Mutating an antibody against a clostridial heavy-metal-associated domain

The target is a heavy-metal-associated domain-containing protein from Clostridium, possibly a single domain of the full protein.

Target sequence: MKMKIFVGGMNCFHCVDCVSEALTDIGAKDVDVSYIKSFATIEIADDTTDKVIKSAIEDAGYEVLGLEQN

The binder is an antibody Fv with a heavy chain (HC) and a light chain (LC): VH: EVQLQQSGPGLVKPSQTLSLTCAISGDSVSNSNLIWNWIRQSPSRGLEWLGRTLIESISYNDYAVSVKSRITINPDTSKNQFSLQLNSVTPEDTAVYYCARVETDDDDPNGPYPYDVWGQGTMVTVSS VL: QAVVTQPASVSGSPGQSITISCTGTSSDVRYDDYFSWYQQHPGKAPKLIIYENSKRPSGISYRFSGSKSGNTASLTISGLQAEDEANYYCSSRYYPDSFGGGTKVTVL

This is the structural model for those sequences.
């Protein structure tokens, strides 16, 4: 499934790498992160829960502001 | 021609809320390729980014850590403007406040997004 | 601490060229950095004069030029004129929410 994740607290270019790694570590593919637009888009397994995504982002030190399945 | 026109009071008492408005002409606050920012400038801190708002499928705001507990930025699509509210102000919040636009490109999500349009600035003094 | 560093002031005589440096603290050489420059006259808002290291927005004089080497950007003003007396700020895309401390240009 395709997901858009709104991420708060990305305030430098290094944040792109940190968020990308956190999402890749939970099995996300095609990870695309925009720090200025404050979201990431991913392809991930259909059985992935919102809690798993939220935990990955929060453990990296960021905030989940919203999730959209597209 | 894109223009940003600021309005709001220039004198605010300590502990009160600073409120400013930025009216947009020549663009739309709801354009998802545009990001709307508040920046302030003081002699002691220089230019300091405060936060931004973006309208996608949801309205999103990102705020500087230094003010995150006190700041709100609200877009208003019906008036084509966006606002700044800063609660519990102190004299350290005395500054010239600017609104500013960033234009983005979906094909380059981390491109070099300069602040290409600025409002005229609003001098805000926080004093008893 | 500023994440980009500029000299506090630079001066020159009319007709000369001056250069303002802007040094980032970035250690990540895997990504190209892009610097932007803003001009601010007293009592006025900042104005974008250079983006992507060396590009000028429409309406900006060719006397303003930018370059980058490593993590240091340079703004050069050729044919210095009285109207160039202003503060100049840089920013780096590595820290898009930060500005340099500014450089006061004085025309002697």
């Amino acid at each position: 499934m395709k997901m858009k994740i709104f991420v708060g607290g990305m305030n430098c270019f290094h944040c792109v790498d940190c968020v990308s790694e956190a999402l890749t570590d939970i099995g996300a593919k095609d990870v695309d992160v925009s720090y200025i637009k404050s979201f990431a888009t991913i392809e991930i397994a259909d059985d992935t829960t919102d809690k798993v995504i939220k935990s990955a982002i929060e453990d990296a030190g960021y905030e989940v502001l919203g999730l959209e399945q597209n | 021609e894109v223009q940003l026109q600021q309005s709001g009071p220039g004198l605010v008492k300590p502990s009160q809320t600073l409120s400013l408005t930025c009216a947009i002409s020549g663009d739309s606050v709801s354009n998802s390729n545009l990001i709307w920012n508040w920046i302030r400038q003081s002699p002691s801190r220089g230019l300091e980014w405060l936060g931004r708002t973006l309208i996608e499928s949801i309205s999103y705001n990102d705020y500087a850590v230094s003010v995150k507990s006190r700041i709100t930025i609200n877009p208003d699509t019906s008036k084509n403007q966006f606002s700044l509210q800063l609660n519990s102000v102190t004299p350290e919040d005395t500054a010239v406040y600017y609104c500013a636009r960033v234009e983005t490109d979906d094909d380059d999500p981390n491109g070099p997004y300069p602040y290409d349009v600025w409002g005229q600035g609003t001098m805000v003094t926080v004093s008893s | 601490q500023a994440v980009v560093t500029q000299p506090a002031s630079v001066s020159g005589s009319p007709g000369q060229s001056i250069t303002i440096s802007c040094t980032g603290t970035s250690s990540d050489v895997r990504y190209d950095d892009y610097f932007s420059w803003y001009q601010q006259h007293p009592g006025k808002a900042p104005k974008l004069i250079i983006y992507e290291n060396s590009k000028r927005p429409s309406g900006i004089s060719y006397r303003f030029s930018g370059s980058k080497s490593g993590n240091t950007a340079s703004l050069t003003i050729s044919g210095l004129q009285a109207e160039d007396e202003a503060n100049y700020y840089c920013s780096s895309r590595y820290y898009p929410d930060s500005f340099g401390g500014g450089t006061k240009v004085t025309v002697l």

The site spans a sheet bearing Phe6, Leu65 and Glu68, a loop from Tyr35 to Lys37, and the stretch from Asn11 to Phe13. Numbering is sequential along each chain, and residues without an HC or LC label belong to the target. All structures, and all verdicts on whether binding rises, falls or holds, are computed rather than measured. Each candidate is built on and compared with the baseline, the best design so far.

The first candidate is HC Ser57Pro/Asp106Asn. HC Ser57, in CDR-H2, hydrogen-bonds to Glu68, and HC Asp106, in CDR-H3, forms a salt bridge with Lys37. It ranks worse. No reliable pose emerges, so losing the hydroxyl and the charge is only a possible explanation.

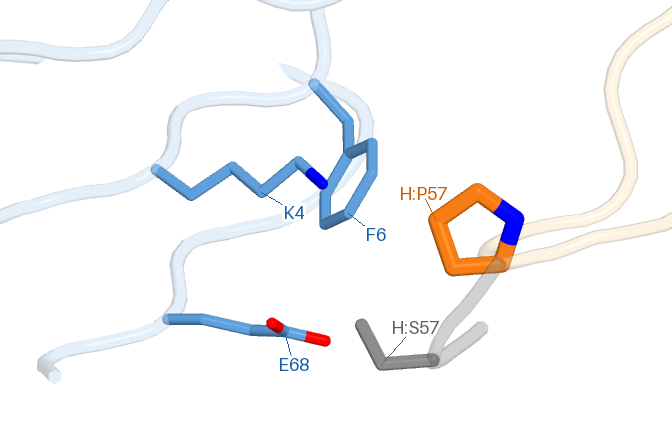
HC Ser57Pro near target Lys4, Phe6 and Glu68, with the old side chain gray, the new one orange and target residues blue. Throughout, dashed lines are the polar contacts of just the one model drawn; some don't hold up in repeat predictions, and the text doesn't count them.

HC Asp106Tyr/Asn110Asp replaces the same salt-bridging residue and a CDR-H3 asparagine that rests on Phe13 and Tyr35 and bonds to the backbone of Val33 and Tyr35. This too ranks worse, with no dependable pose. Aspartate cannot donate hydrogen bonds as an amide does, which may add to the cost of removing the bridge.

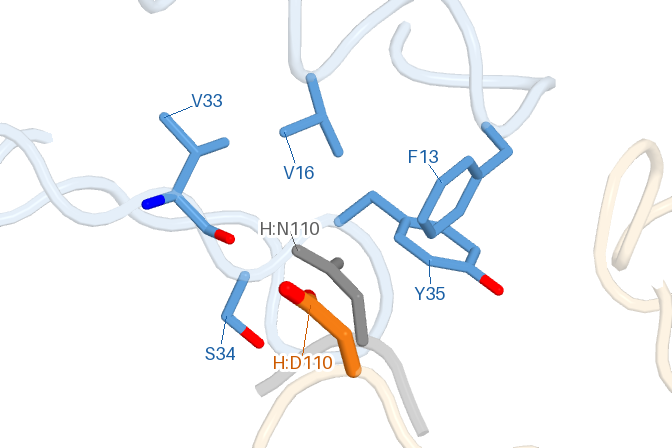
HC Asn110Asp with target Phe13, Val33, Ser34 and Tyr35.

Next comes HC Tyr60Leu/LC Tyr31Trp. HC Tyr60 lies against Phe6, Ser38 and Leu65, while LC Tyr31, in CDR-L1, touches Phe13 and bonds to Asp17. The ranking is essentially unchanged. The leucine keeps Phe6 and the tryptophan makes no lasting contact, suggesting that the lost interactions are dispensable here.

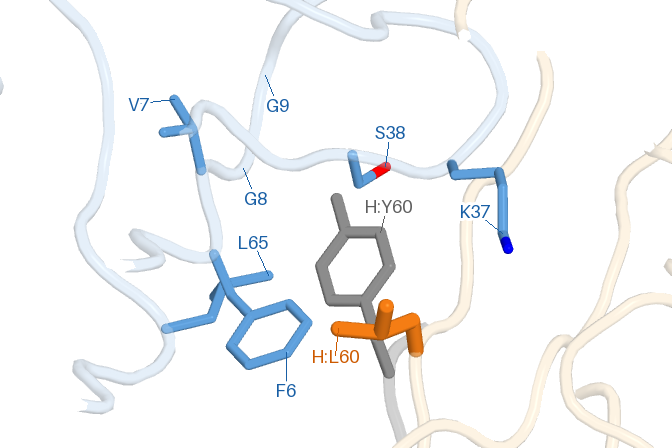
HC Tyr60Leu with target Phe6, Ser38 and Leu65.

LC Pro96Ala/Asp97Arg alters CDR-L3, where the proline rests on Tyr35 and the aspartate grazes Asn11. The candidate ranks better and becomes the baseline. The LC Ala96 backbone bonds to Tyr35, LC Arg97 bonds to Asn11 and Ser38, and HC Arg52 now reaches Ser38 and the Lys37 backbone. A freer backbone and a long hydrogen-bond donor plausibly suit this polar patch, though their shares cannot be separated.

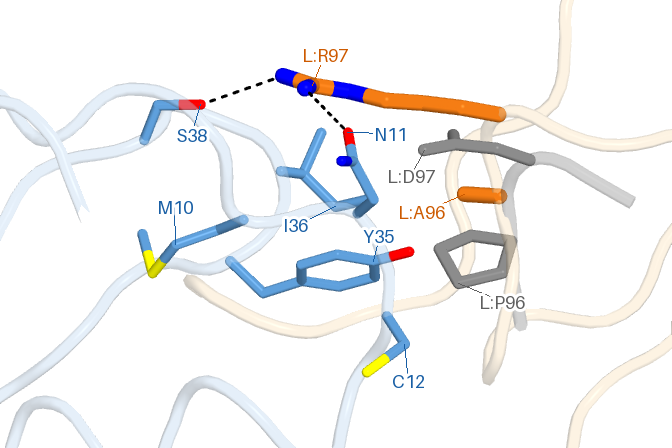
LC Pro96Ala/Asp97Arg with target Asn11, Tyr35 and Ser38.

In HC Ser57His/Thr104Asp, the serine starts out bonded to Glu68 and the CDR-H3 threonine packed against Lys37. The result ranks worse. The histidine hardly reaches Glu68, and HC Asp104 gains a salt bridge to Lys37 while HC Asp106 loses its own. The added acid seems merely to replace an existing partner.

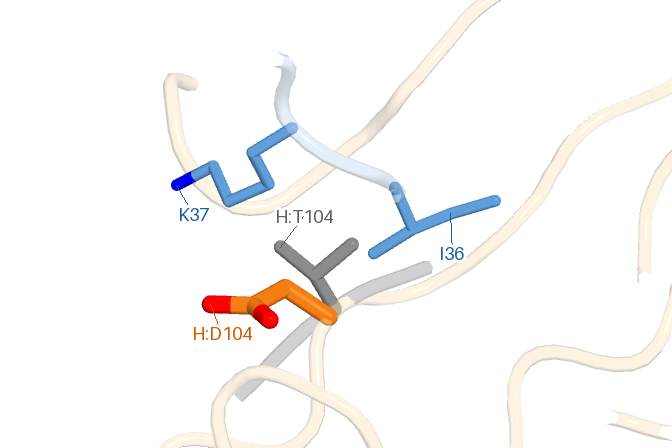
HC Thr104Asp with target Ile36 and Lys37.

HC Thr104Gln/LC Arg97Leu changes that threonine again, along with the arginine bonded to Asn11 and Ser38. It ranks far worse. The glutamine bonds to Lys37, but the leucine only leans on Asn11, and HC Tyr60 leaves Leu65 and Gly66. Lost polar contacts and loosened sheet packing may both contribute.

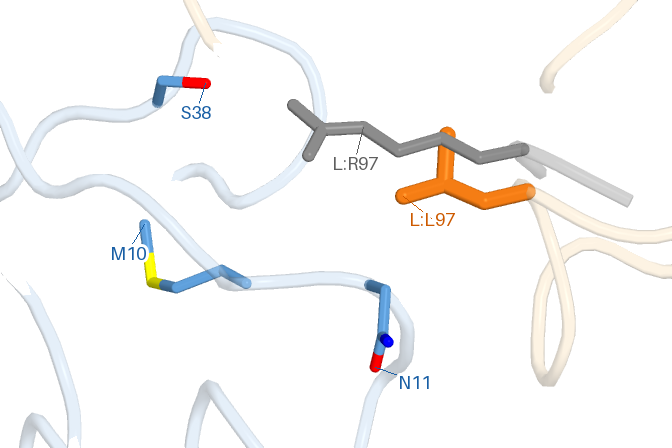
LC Arg97Leu with target Met10, Asn11 and Ser38.

LC Tyr95Trp/Arg97Ser exchanges a tyrosine lying on Cys12 and the same arginine. This pair ranks far worse as well. Neither new residue holds a contact. Serine is probably too short to stand in for arginine, although the bulkier ring could share the blame.

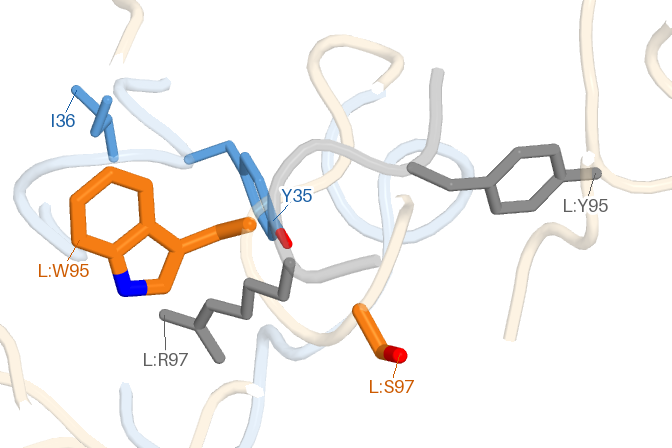
LC Tyr95Trp/Arg97Ser with target Tyr35 and Ile36, the old binder laid onto the new pose.

HC Tyr60Phe/LC Tyr95Phe removes hydroxyls from the HC tyrosine, which now covers Phe6, Leu65 and Gly66 and bonds to Glu68, and from the LC tyrosine on Cys12. The candidate ranks worse. The rings retain Phe6, Leu65 and Cys12, but the Glu68 bond is gone. That may matter on this baseline, though leucine at HC 60 was tolerated earlier without a hydroxyl.

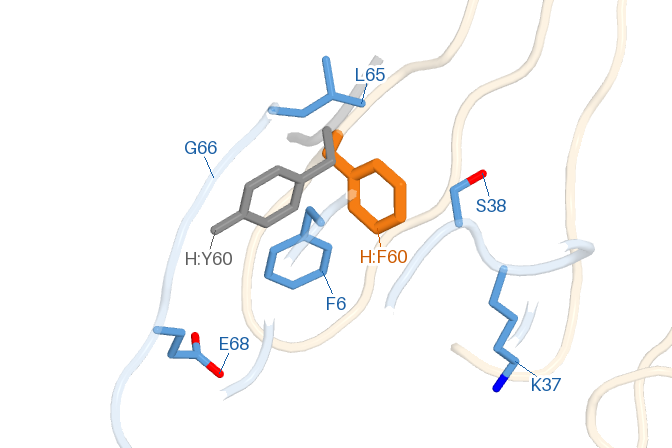
HC Tyr60Phe with target Phe6, Leu65 and Glu68.

HC Pro114Thr/LC Arg93Thr pairs a CDR-H3 proline that has no stable target contact with a CDR-L3 arginine resting on Phe13. It ranks far better and is carried forward as the baseline. LC Thr93 packs against Tyr35 and bonds to it through its backbone, while HC Glu56 gains packing on Lys37 and Phe39. HC Thr114 stays off the target. The smaller LC residue may let Tyr35 settle in, and removing the proline may relax CDR-H3, but neither effect is isolated.

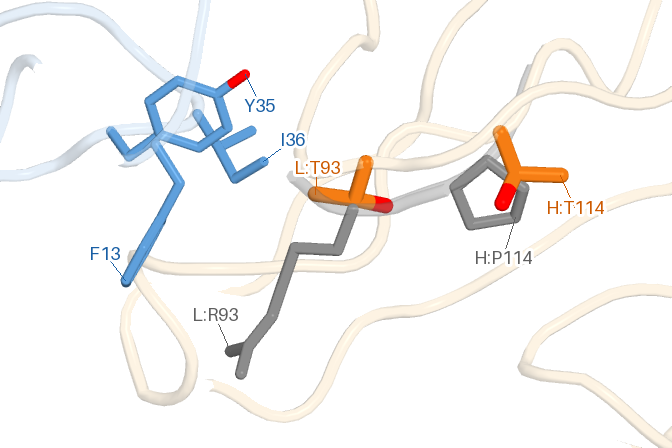
LC Arg93Thr/HC Pro114Thr with target Phe13, Tyr35 and Ile36.

LC Val29Thr/Asn53Asp changes CDR-L1 and CDR-L2 residues that do not steadily engage the target. The ranking holds about level. Neither replacement makes contact, consistent with peripheral positions.

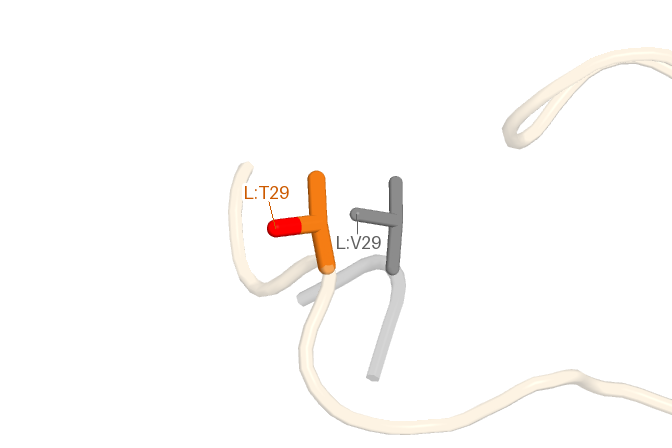
LC Val29Thr, with no target residue close enough to draw.

In HC Arg52Gln/Tyr60Phe, the CDR-H2 arginine begins bonded to the Ile36 backbone, and the tyrosine, still on Phe6 and Leu65, to the Lys37 backbone. This ranks worse. The glutamine only brushes Ser38, and the phenylalanine keeps the packing alone. Losing both bonds to the loop's backbone is a likely cause.

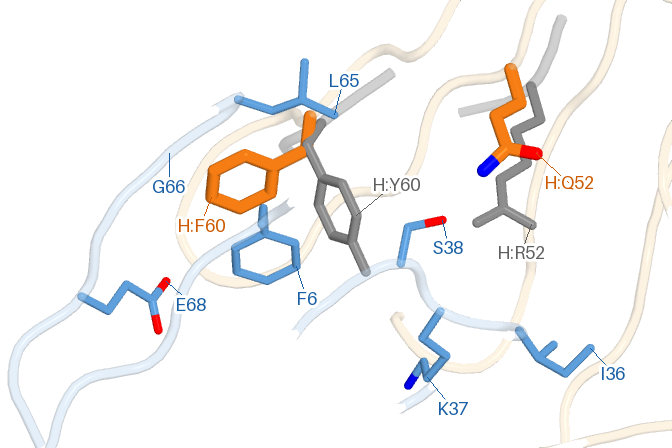
HC Arg52Gln/Tyr60Phe with target Phe6, Ile36, Lys37 and Ser38.

HC Ser57Arg/Asp106Tyr revisits the partners of Glu68 and Lys37. A worse ranking follows. The arginine forms a salt bridge with Glu68, but the tyrosine finds no partner, and HC Ile58 slips off Phe6. The new bridge apparently cannot repay these losses.

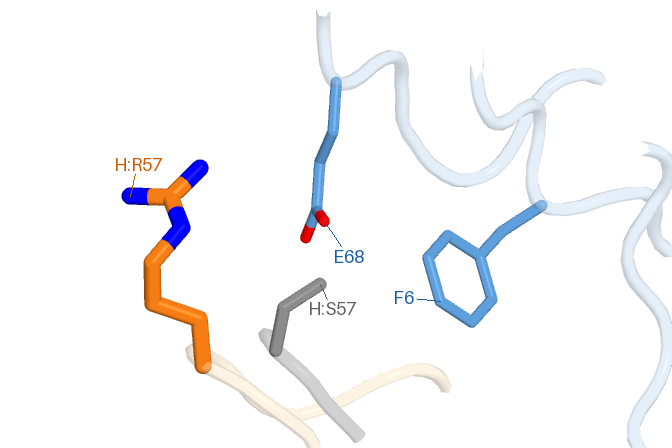
HC Ser57Arg with target Phe6 and Glu68.

HC Ile35Tyr/Ser57Tyr puts rings in place of a CDR-H1 isoleucine against Ile36 and the serine bonded to Glu68. It ranks far worse. HC Tyr35 bonds to the Lys37 backbone and HC Tyr57 lies on Glu68, but Lys37 loses its bond to HC Ser32 and its salt bridge to HC Glu56. The added bulk probably disrupts the lysine's surroundings.

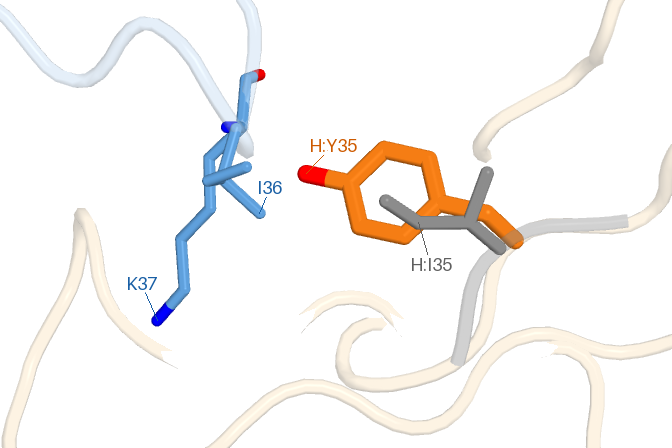
HC Ile35Tyr with target Ile36 and Lys37.

HC Thr114Pro/LC Arg97Asp restores starting residues where the threonine has no lasting contact and the arginine now only skims Met10 and Asn11. The candidate ranks far worse and gives no trustworthy pose. Such sparse contacts do not explain the drop; loop shape or charge might.

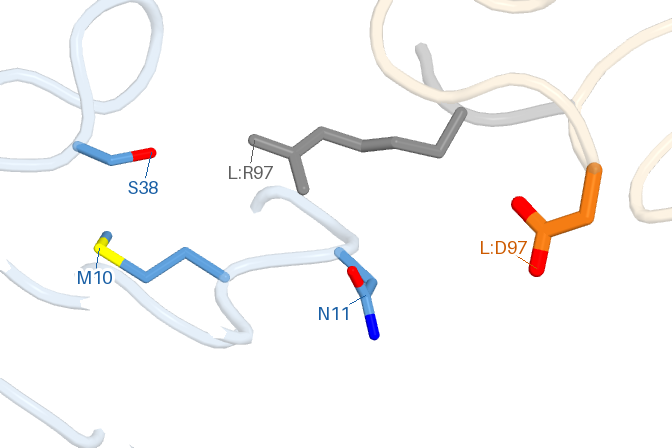
LC Arg97Asp with target Met10, Asn11 and Ser38, the variant laid onto the earlier design's pose.

LC Val29Thr/Ala96Phe combines the non-contacting valine with an alanine that lightly meets Asn11 and Tyr35. It ranks worse. The phenylalanine packs on Tyr35, but HC Ile35 leaves Ile36 and framework HC Asp62 leaves Gly8 and Gly9. Since LC Val29Thr appeared in a neutral pair, the large ring is the likelier cause.

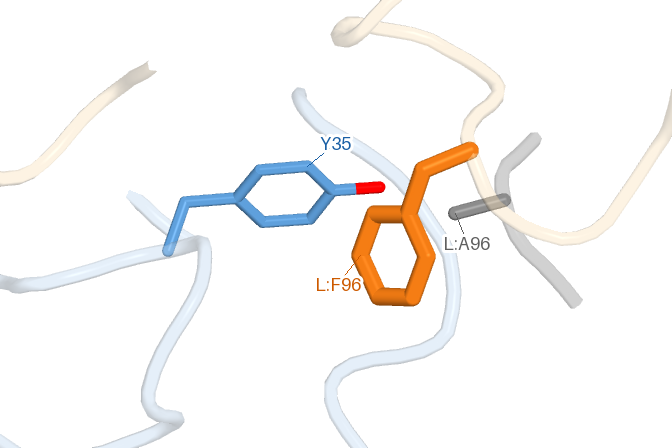
LC Ala96Phe with target Tyr35.

HC Tyr60Asp/Thr104Glu introduces acids where the tyrosine covers Phe6 and Leu65 and the threonine touches Ile36 and Lys37. This ranks far worse, and the pose shifts. HC Glu104 forms a salt bridge with Lys37, while HC Asp60 moves to Gly8, Gly9 and Ser38. A short charged side chain is probably a poor cover for the hydrophobic patch.

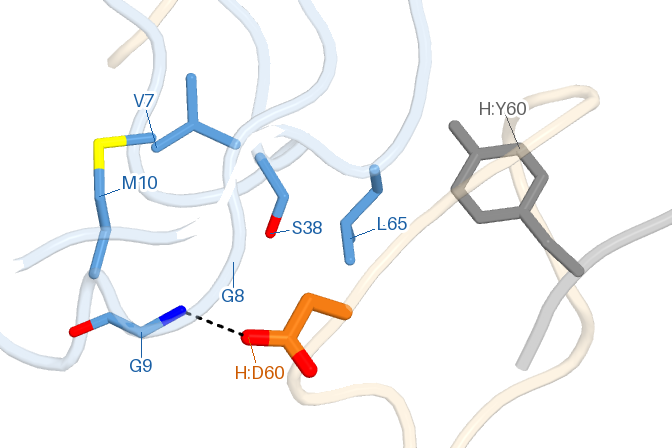
HC Tyr60Asp with target Gly8, Gly9, Ser38 and Leu65, the old binder laid onto the new pose.

LC Tyr31Asn/Tyr95Leu replaces one tyrosine that now has no firm contact and another that just reaches Asn11 and Cys12. The candidate ranks on a par with the baseline, which stays. The asparagine is out of contact and the leucine grazes Asn11, so neither ring seems essential.

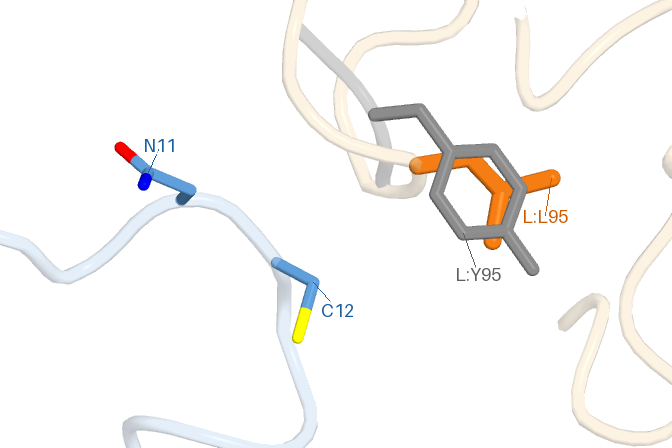
LC Tyr95Leu with target Asn11 and Cys12.

The best design carries HC Pro114Thr and LC Arg93Thr/Pro96Ala/Asp97Arg. It ranks far better than the start, with a confidently predicted interface.

Final sequence: VH: EVQLQQSGPGLVKPSQTLSLTCAISGDSVSNSNLIWNWIRQSPSRGLEWLGRTLIESISYNDYAVSVKSRITINPDTSKNQFSLQLNSVTPEDTAVYYCARVETDDDDPNGPYTYDVWGQGTMVTVSS VL: QAVVTQPASVSGSPGQSITISCTGTSSDVRYDDYFSWYQQHPGKAPKLIIYENSKRPSGISYRFSGSKSGNTASLTISGLQAEDEANYYCSSTYYARSFGGGTKVTVL

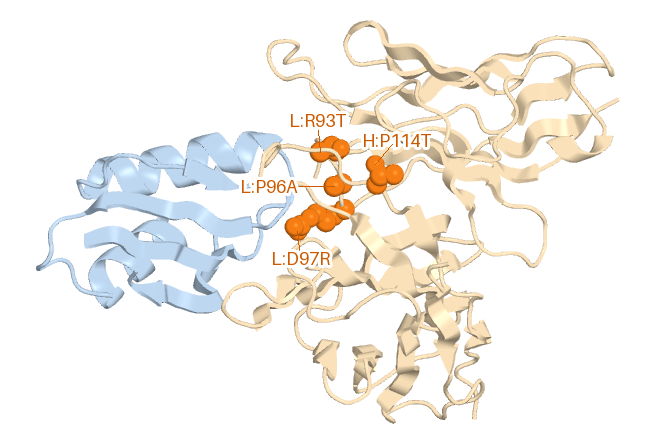
The final complex, target pale blue and binder pale orange, with side chains that differ from the start as orange spheres.

The predictions favor a binder that encloses the Tyr35 to Lys37 loop. Lys37 takes salt bridges from HC Glu56 and HC Asp106, Ile36 takes packing from HC Ile35, Thr104 and Tyr113, and the loop's backbone takes bonds from HC Arg52 and Tyr60. On the sheet, Phe6 and Leu65 suit hydrophobic cover, here from HC Ile58 and Tyr60, with a small HC Ser57 beside Glu68. Phe13 is held by LC Tyr94 and HC Asn110.

The favored CDR-L3 has small residues at LC 93 and 96 and arginine at LC 97, accompanied by threonine at HC 114. LC 31 and 95 tolerate some variation. Because mutations came in pairs, individual effects remain uncertain, but the predictions argue against extra acid at HC 104, an acid at HC 60, bulk at HC 35, HC 57 or LC 96, and giving up HC Asp106 or LC Arg97.